The starting design was a helical minibinder of 93 residues directed against the regulator of nucleoside diphosphate kinase from Chitinophaga. All structures and binding outcomes described here were predicted by computation, not measured.

Target sequence: MQKVKHQLVFREDDYEMLTACLNDAQRESAFGAHVMATLKADFKRGIRVSRDEFPADVVRLNSRVKLKEAGNNKVMELVLVMPDEADIKQRKISVMAPVGVALIGFREGQEVMWQVPSGQKTFTIVEVENQD

Starting design: SEEAENRRIKKEIEEAVEKAAEELYPGGDPKELKKIARKVARYLRRQMKKYKDNPELQRFLREGLRYVKRALRRGIYHYKQNKMLLGEEDEEQ

Here is the predicted structure of the unmutated complex.
């Protein structure tokens, strides 16, 4: 689970969609409540801003994000999407996957981390492209 | 009471499944994830045998098994995702 020390920023409509997604997942099963509660708590710590106030350099739904691994020159690119739009061949990653949870609400220049098979890895967000 | 006993049993089952869910969520080597899933599935099937005459617990246990199967599939998917994003040649920490 992601632990965030920085203030996350969400566009209000994204926040509503994310919350609805978590609530729907909880309604579908008696199991998984702890994971969902942790995600809801993490999102709730963020601030919610209107469309007009949302910073262009913050990761949101449908952002194209470029990341650089700490300590080397590897760069990767992905698009953050809702779960039903995920497609690894197009580098579309679900916002509910560990990678997505680590990125949503952060901005260019910030470091993020998530668990991969080989351990915890740290990345720097080097570019965020938002279409709005 | 029987209702209170069922509630206690459901909580024990939930804890076992939630622990597995937390281990499966980040993803990992499919072989290791399958070990986690098989272990909790064996536990759930033993509970189904133990409580075979309790329809409420049977329904709950079957839901638990379905959930574990879905959680395993998601964990394997997350593993593949990370490998695609990080490059297949690299063995990182």
């Amino acid at each position: 689970m992601q632990k965030v020390k920085h203030q996350l920023v969400f566009r209000e409509d994204d926040y509503e969609m994310l919350t609805a997604c978590l609530n729907d997942a909880q309604r579908e099963s008696a199991f998984g409540a702890h994971v969902m509660a942790t995600l809801k708590a993490d999102f709730k710590r963020g601030i919610r801003v209107s469309r007009d106030e949302f910073p262009a350099d913050v990761v949101r739904l449908n952002s194209r994000v470029k990341l650089k691994e700490a300590g080397n020159n590897k760069v990767m690119e992905l698009v953050l999407v809702m779960p039903d739009e995920a497609d690894i061949k197009q580098r579309k990653i679900s916002v509910m996957a560990p990678v997505g949870v680590a990125l949503i609400g952060f901005r260019e220049g910030q470091e993020v981390m998530w668990q991969v098979p080989s351990g915890q890895k740290t990345f720097t967000i080097v570019e965020v492209e938002n279409q709005d | 009471s029987e209702e209170a006993e069922n509630r206690r049993i459901k909580k024990e089952i939930e804890e076992a499944v939630e622990k597995a869910a937390e281990e499966l969520y980040p993803g990992g080597d499919p072989k290791e994830l399958k070990k986690i899933a098989r272990k909790v599935a064996r536990y759930l099937r033993r509970q189904m045998k133990k409580y075979k005459d309790n329809p409420e617990l049977q329904r709950f246990l079957r839901e638990g098994l379905r959930y574990v199967k879905r959680a395993l599939r998601r964990g394997i998917y997350h593993y593949k995702q990370n490998k695609m994003l990080l490059g297949e040649e690299d063995e990182e920490q």

The binder lay across two regions of the target. At the first, binder Glu14, Val17, Phe60, Glu63 and Tyr67 gathered around the target's loop residue Phe31, while binder Glu18 and Glu22 hydrogen bonded to the adjoining stretch from Gly32 to His34. At the second, the end of binder helix 3, from His78 to Leu86, covered a largely nonpolar target surface that included Ile88, Ile93, Val99, Val116 and Phe123. Binder Tyr25 linked the regions by touching target Val35 and Pro98.

## Trial 1: H78D

H78D ranked worse than the starting design. In binder helix 3, His78 had rested against target Ala97 and Pro98, whereas the aspartate variant could not be placed reliably on the target. A short, charged side chain was probably a poor substitute for a ring on this nonpolar patch.

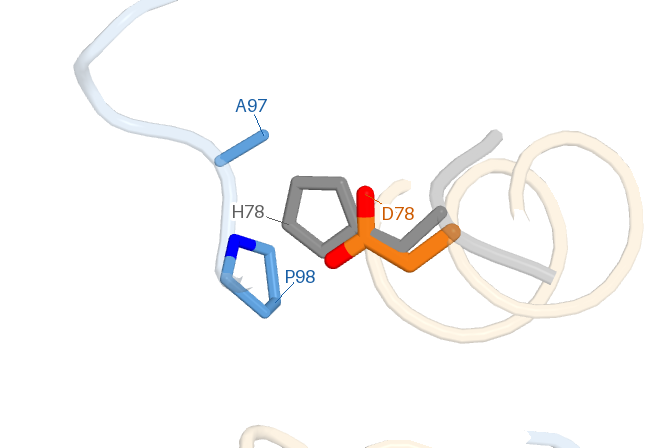
H78D beside target Ala97 and Pro98, with the old side chain in gray, the new one in orange and target residues in blue. Each close-up shows one of several predicted models, with close polar atoms joined by dashes; only those that persist from model to model count as bonds in the text.

## Trial 2: F60W

Computed binding was essentially unchanged by F60W, and the starting design remained the running best. Phe60, in binder helix 3, had touched target Phe31; tryptophan kept that contact and also reached Ala30. The site appeared to accommodate a larger ring without benefiting from it.

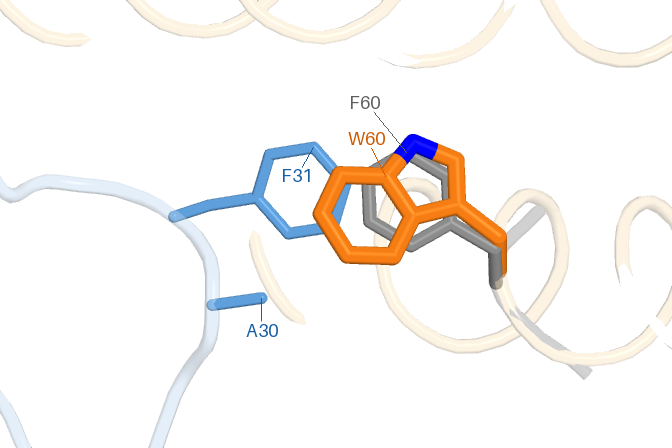
F60W with target Ala30 and Phe31.

## Trial 3: E18D

E18D was predicted to boost binding and gave a new running best. Glu18, in binder helix 1, had hydrogen bonded to the backbone of target Gly32 and Ala33. Aspartate retained the Gly32 bond and the packing against target Gly32 and His34. Since no contact was added, the gain may have come from holding the same carboxylate on a shorter, less flexible side chain.

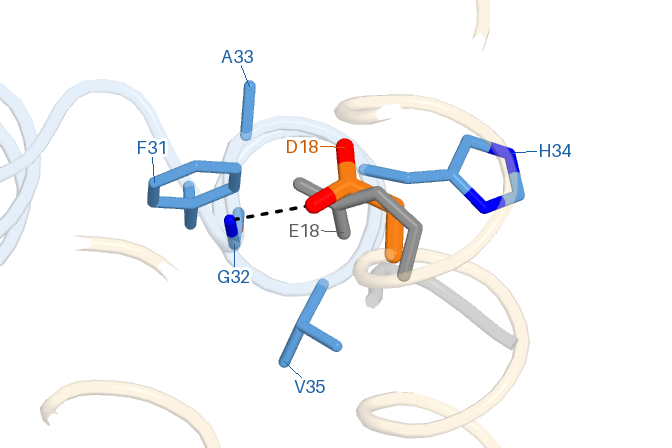
E18D alongside the target segment from Phe31 to Val35.

## Trial 4: D18P

With D18P, computed binding went down, so binder Asp18 was kept. Proline touched target Phe31 and His34 but gave up the hydrogen bond to the Gly32 backbone. Along the same helix, binder Glu14, Glu22 and Tyr25 lost packing against target Phe31, His34 and Val35, respectively. Proline lacks a backbone amide hydrogen, and these scattered losses suggested that it had disturbed helix 1.

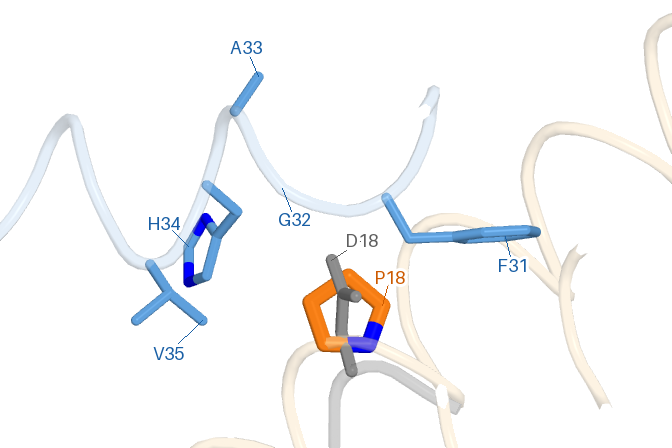
D18P near target Phe31, Gly32 and His34.

## Trial 5: N82R

N82R ranked about level with the running best and was not adopted. Asn82, in binder helix 3, had hydrogen bonded to target Trp114 and the Gln115 backbone while touching Val116. Arginine kept the backbone bond and instead lay against target Val99 and Trp114. Binder Glu88 gained a salt bridge to target Lys121, but binder Leu86 lost contact with target Val116. These changes may have offset each other.

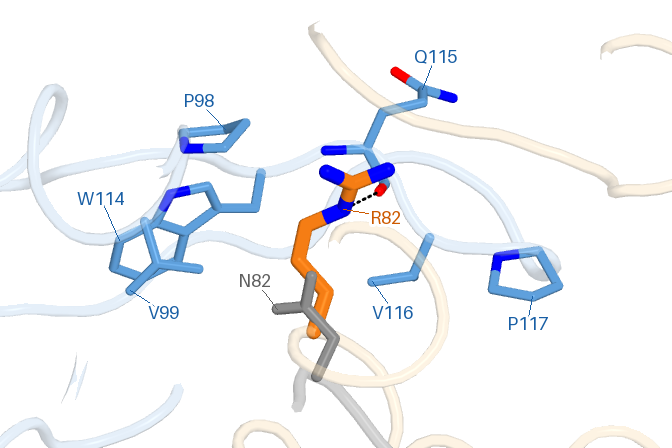
N82R among target Val99, Trp114, Gln115 and Val116.

## Trial 6: E14W

The replacement E14W was expected to hurt binding and was set aside. Like Glu14 in binder helix 1, tryptophan touched target Phe31, and it added contact with target Ala33 and a hydrogen bond to the Ala30 backbone. Binder Asp18 gained a bond to the target His34 backbone, while the backbone of binder Leu85 lost its bond to target Arg91. The bulky ring may have shifted the binder's overall seating despite the local gains.

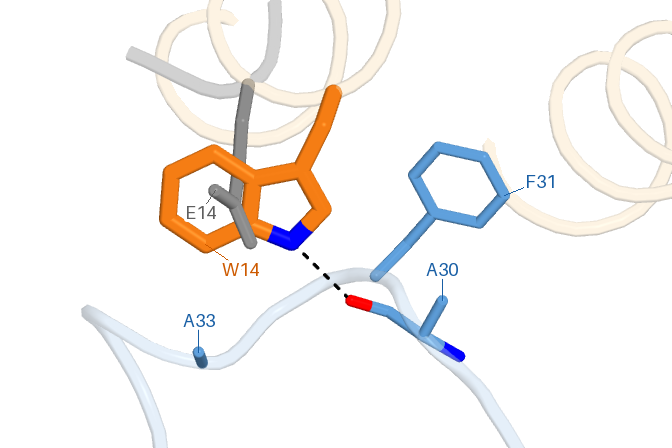
E14W with target Ala30, Phe31 and Ala33.

## Trial 7: Y79F

Y79F made no appreciable difference to predicted binding, and the running best stood. Either ring at this position in binder helix 3 rested on target Pro117, which suggested that the tyrosine hydroxyl contributed little.

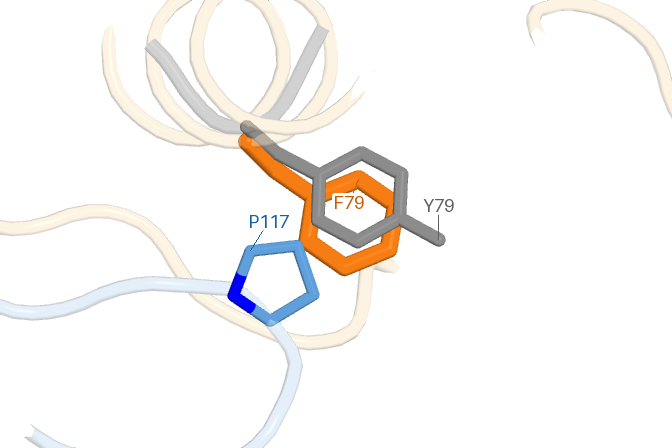
Y79F next to target Pro117.

## Trial 8: Y67E

Y67E was predicted to diminish binding and was not retained. Tyr67, in binder helix 3, had covered target Phe31 and Gly32, whereas glutamate reached only Phe31. A broad aromatic face probably suited the phenyl ring and the exposed glycine backbone better than a narrow, charged side chain did.

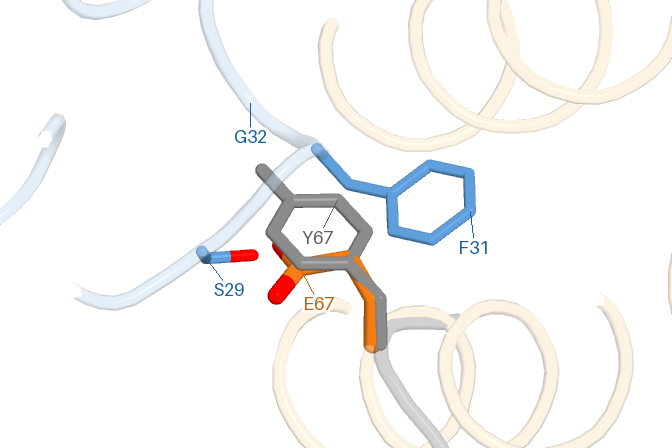
Y67E beside target Ser29, Phe31 and Gly32.

## Trial 9: L85E

L85E ranked far worse than the running best. Leu85, near the end of binder helix 3, had nestled against target Leu78, Ile93 and Val99, with its backbone hydrogen bonded to target Arg91. No dependable binding arrangement emerged for the variant. The likely cause was the cost of burying a carboxylate among aliphatic side chains that could not replace its surrounding water.

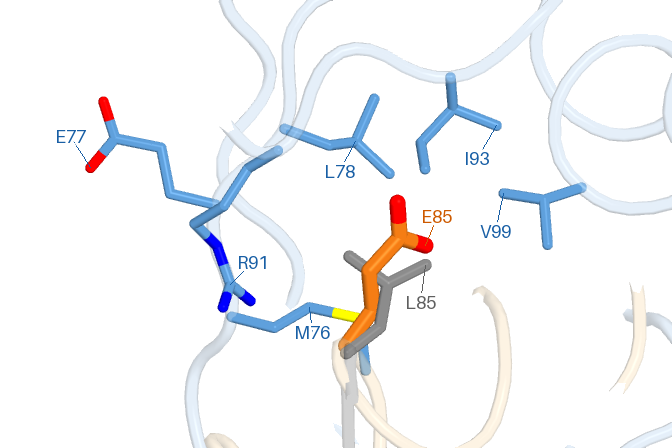
L85E laid onto the earlier design's pose, with target Leu78, Arg91, Ile93 and Val99.

## Trial 10: H78M

Computed binding went down with H78M, leaving binder His78 in place. Methionine touched target Ala97 and Pro98 just as histidine had, so the contacts did not explain the decline. Together with H78D, the result hinted that histidine's flat shape or polar ring atoms mattered, and that avoiding a negative charge was not enough.

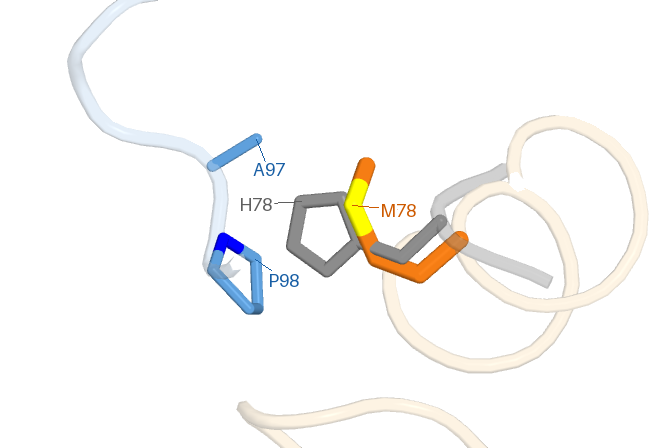
H78M with target Ala97 and Pro98.

## Trial 11: E14I

E14I ranked better and joined E18D in the running best. Both the old and new binder side chains touched target Phe31, but isoleucine presumably offered the ring a more compatible, nonpolar surface. Given the decline with tryptophan, the position seemed to favor a hydrophobic side chain of moderate size.

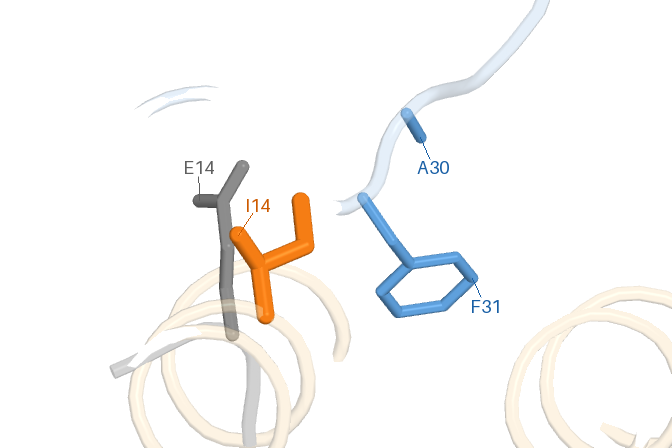
E14I beside target Ala30 and Phe31.

## Trial 12: G28L

G28L was predicted to diminish binding sharply, and the running best was unchanged. Neither residue at this binder loop position made a persistent target contact. Binder Glu63 gained hydrogen bonds to target Ser29 and the Ala30 backbone, while binder Phe60 lost contact with target Ala30 and binder Asn82 lost its bond to the target Gln115 backbone. Replacing the flexible glycine may have altered how the helices sat in this particular sequence, although the contacts did not account for so large a decline.

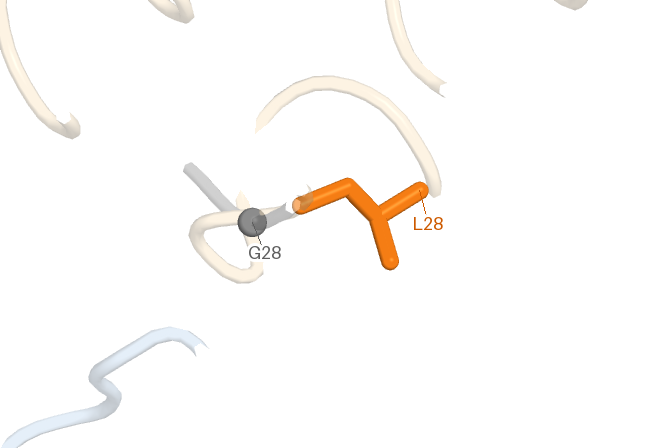
G28L in the binder loop, with no target residue near enough to be drawn.

## Trial 13: E22I+G28L+H78D

The combination E22I+G28L+H78D ranked far worse and was discarded. In binder helix 1, Ile22 lost the hydrogen bond and packing that glutamate had made with target His34. Binder Asp78 touched target Pro98 but no longer Ala97, and binder Leu28 found no lasting partner. Binder Tyr25 also lost its bond to the target Met96 backbone, and binder Phe60 its contact with target Ala30. G28L and H78D had each been unfavorable alone, so the effect of E22I could not be judged.

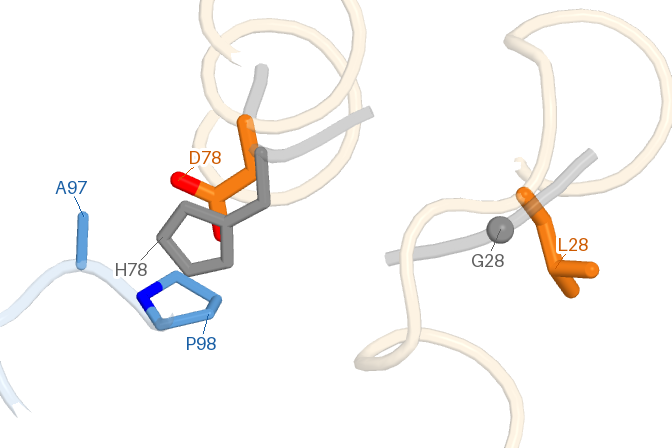
H78D and G28L, shown with target Ala97 and Pro98.

## Trial 14: G28L+Q47L+L85V

Computed binding went up with G28L+Q47L+L85V, and all three replacements entered the running best. Binder Leu28 now lay against target Gln115 and Val116, while position 47 in binder helix 2 had no steady target contact before or after. Binder Val85 kept leucine's contact with target Val99 but exchanged Leu78 and Ile93 for Trp114 and Phe123. Binder Met84 gained contact with target Arg91 and Ile93. Hydrogen bonds were lost between binder Asn82 and the target Gln115 backbone, and between the binder Leu86 backbone and target Lys74.

The smaller, still nonpolar valine may have let helix 3 settle differently, but no replacement could be credited individually. The contrast with G28L alone indicated that its effect depended on the accompanying changes.

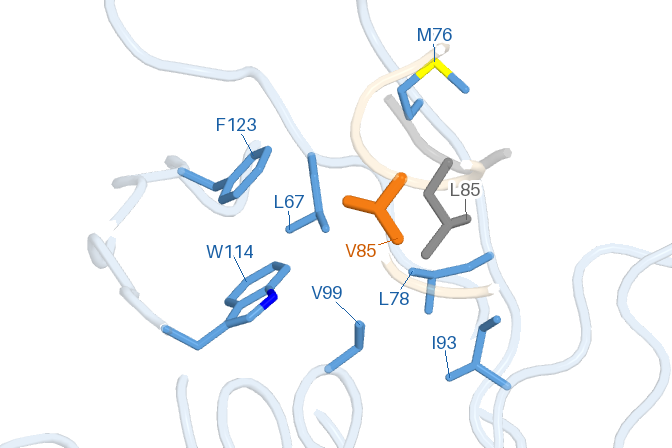
L85V among target Leu78, Ile93, Val99, Trp114 and Phe123.

## Trial 15: Y25L

Y25L was expected to hurt binding and was not carried forward. Tyr25, in binder helix 1, had pressed against target Val35 and Pro98 and hydrogen bonded to the Met96 backbone. Leucine only grazed Val35 and Pro98 and had no hydroxyl for that bond. It apparently lacked both the reach and the polar tip that suited this site.

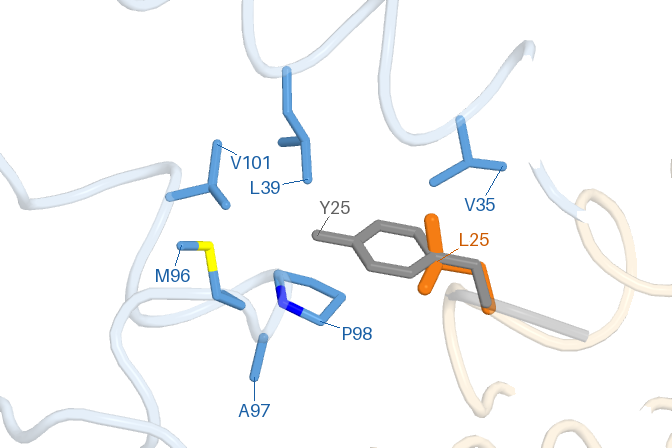
Y25L with target Val35, Met96 and Pro98.

## Trial 16: I13A

Predicted binding held roughly steady with I13A, and the running best kept isoleucine. Ile13, in binder helix 1, had packed against target Phe31, which alanine scarcely reached. The contact seemed dispensable, perhaps because several other binder side chains still surrounded the ring.

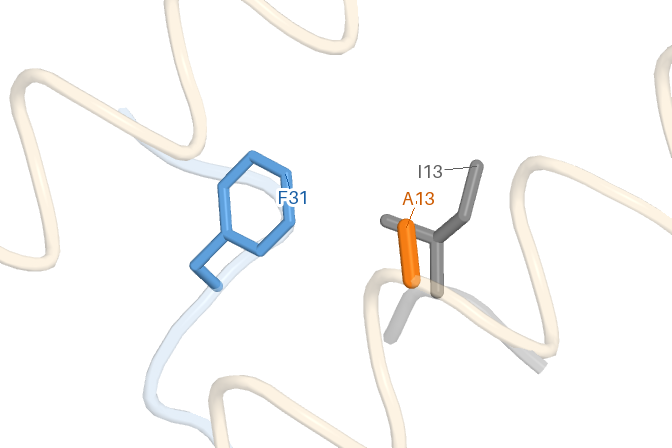
I13A next to target Phe31.

## Trial 17: I13W+Y25F+Y77I

I13W+Y25F+Y77I ranked far worse than the running best, and its placement on the target was uncertain. Previously, binder Ile13 had touched target Phe31, binder Tyr25 had engaged target Val35, Met96 and Pro98, and Tyr77 in binder helix 3 had rested on target Ala86 and Ile88. Crowding by tryptophan, loss of the hydroxyl at position 25 and loss of the ring at position 77 were all plausible causes, but the trial did not separate them.

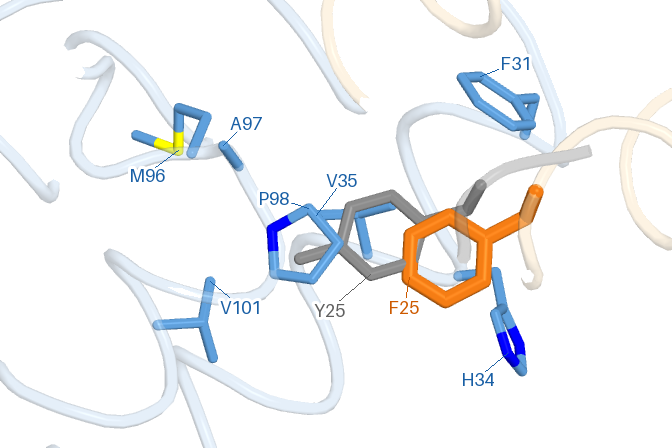
Y25F near target Val35, Met96 and Pro98.

## Trial 18: D18I+Q81G+M84E

Computed binding went down steeply with D18I+Q81G+M84E, which yielded no trustworthy pose and was not kept. Binder Asp18 had hydrogen bonded to the backbone of target Gly32 and Ala33, which an isoleucine side chain cannot do. In binder helix 3, Gln81 and Met84 had both covered target Ile88 and Ile93, with Met84 also touching target Arg91. Glycine could have removed packing and loosened the helix, and glutamate could have brought charge against nonpolar residues. Their individual effects remained unresolved.

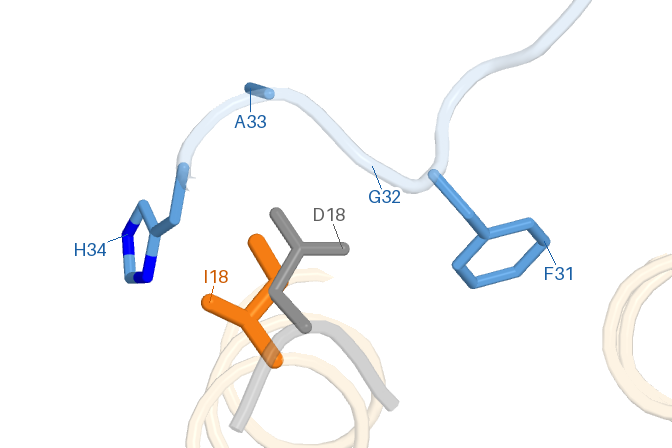
D18I laid onto the earlier design's pose, beside target Phe31 through His34.

## The final design

The overall best was the design from trial 14, carrying E14I+E18D+G28L+Q47L+L85V. It ranked far better than the starting design, and its interface was predicted with confidence.

Final sequence: SEEAENRRIKKEIIEAVDKAAEELYPGLDPKELKKIARKVARYLRRLMKKYKDNPELQRFLREGLRYVKRALRRGIYHYKQNKMVLGEEDEEQ

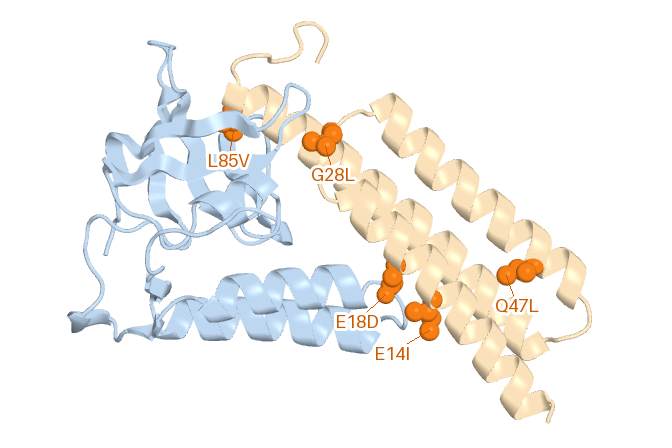
The whole final complex, with the target in pale blue, the binder in pale orange and side chains that differ from the start as orange spheres.

Around target Phe31, the predictions favored a nonpolar surround formed by binder Ile14, Val17, Phe60 and Tyr67. Position 14 did best with a medium-sized aliphatic side chain and position 67 with its aromatic ring, whereas position 60 tolerated a larger ring and position 13 a smaller side chain. A short carboxylate at binder position 18 suited the backbone of target Gly32 and Ala33, and tyrosine at binder position 25 supplied both packing and a hydrogen bond to target Met96.

On the second surface, the predictions favored binder His78 over target Ala97 and Pro98, and accepted either tyrosine or phenylalanine at binder position 79. The best design covered the target's hydrophobic patch with nonpolar Met84, Val85 and Leu86, supported by binder Gln81 and Asn82. Binder Leu28, Leu47 and Val85 were favored as a set. The changes to avoid in the binder, according to the predictions, were negative charge at positions 67, 78 and especially 85, methionine at 78, proline at 18, tryptophan at 14, leucine at 25, and leucine at 28 without its accompanying replacements.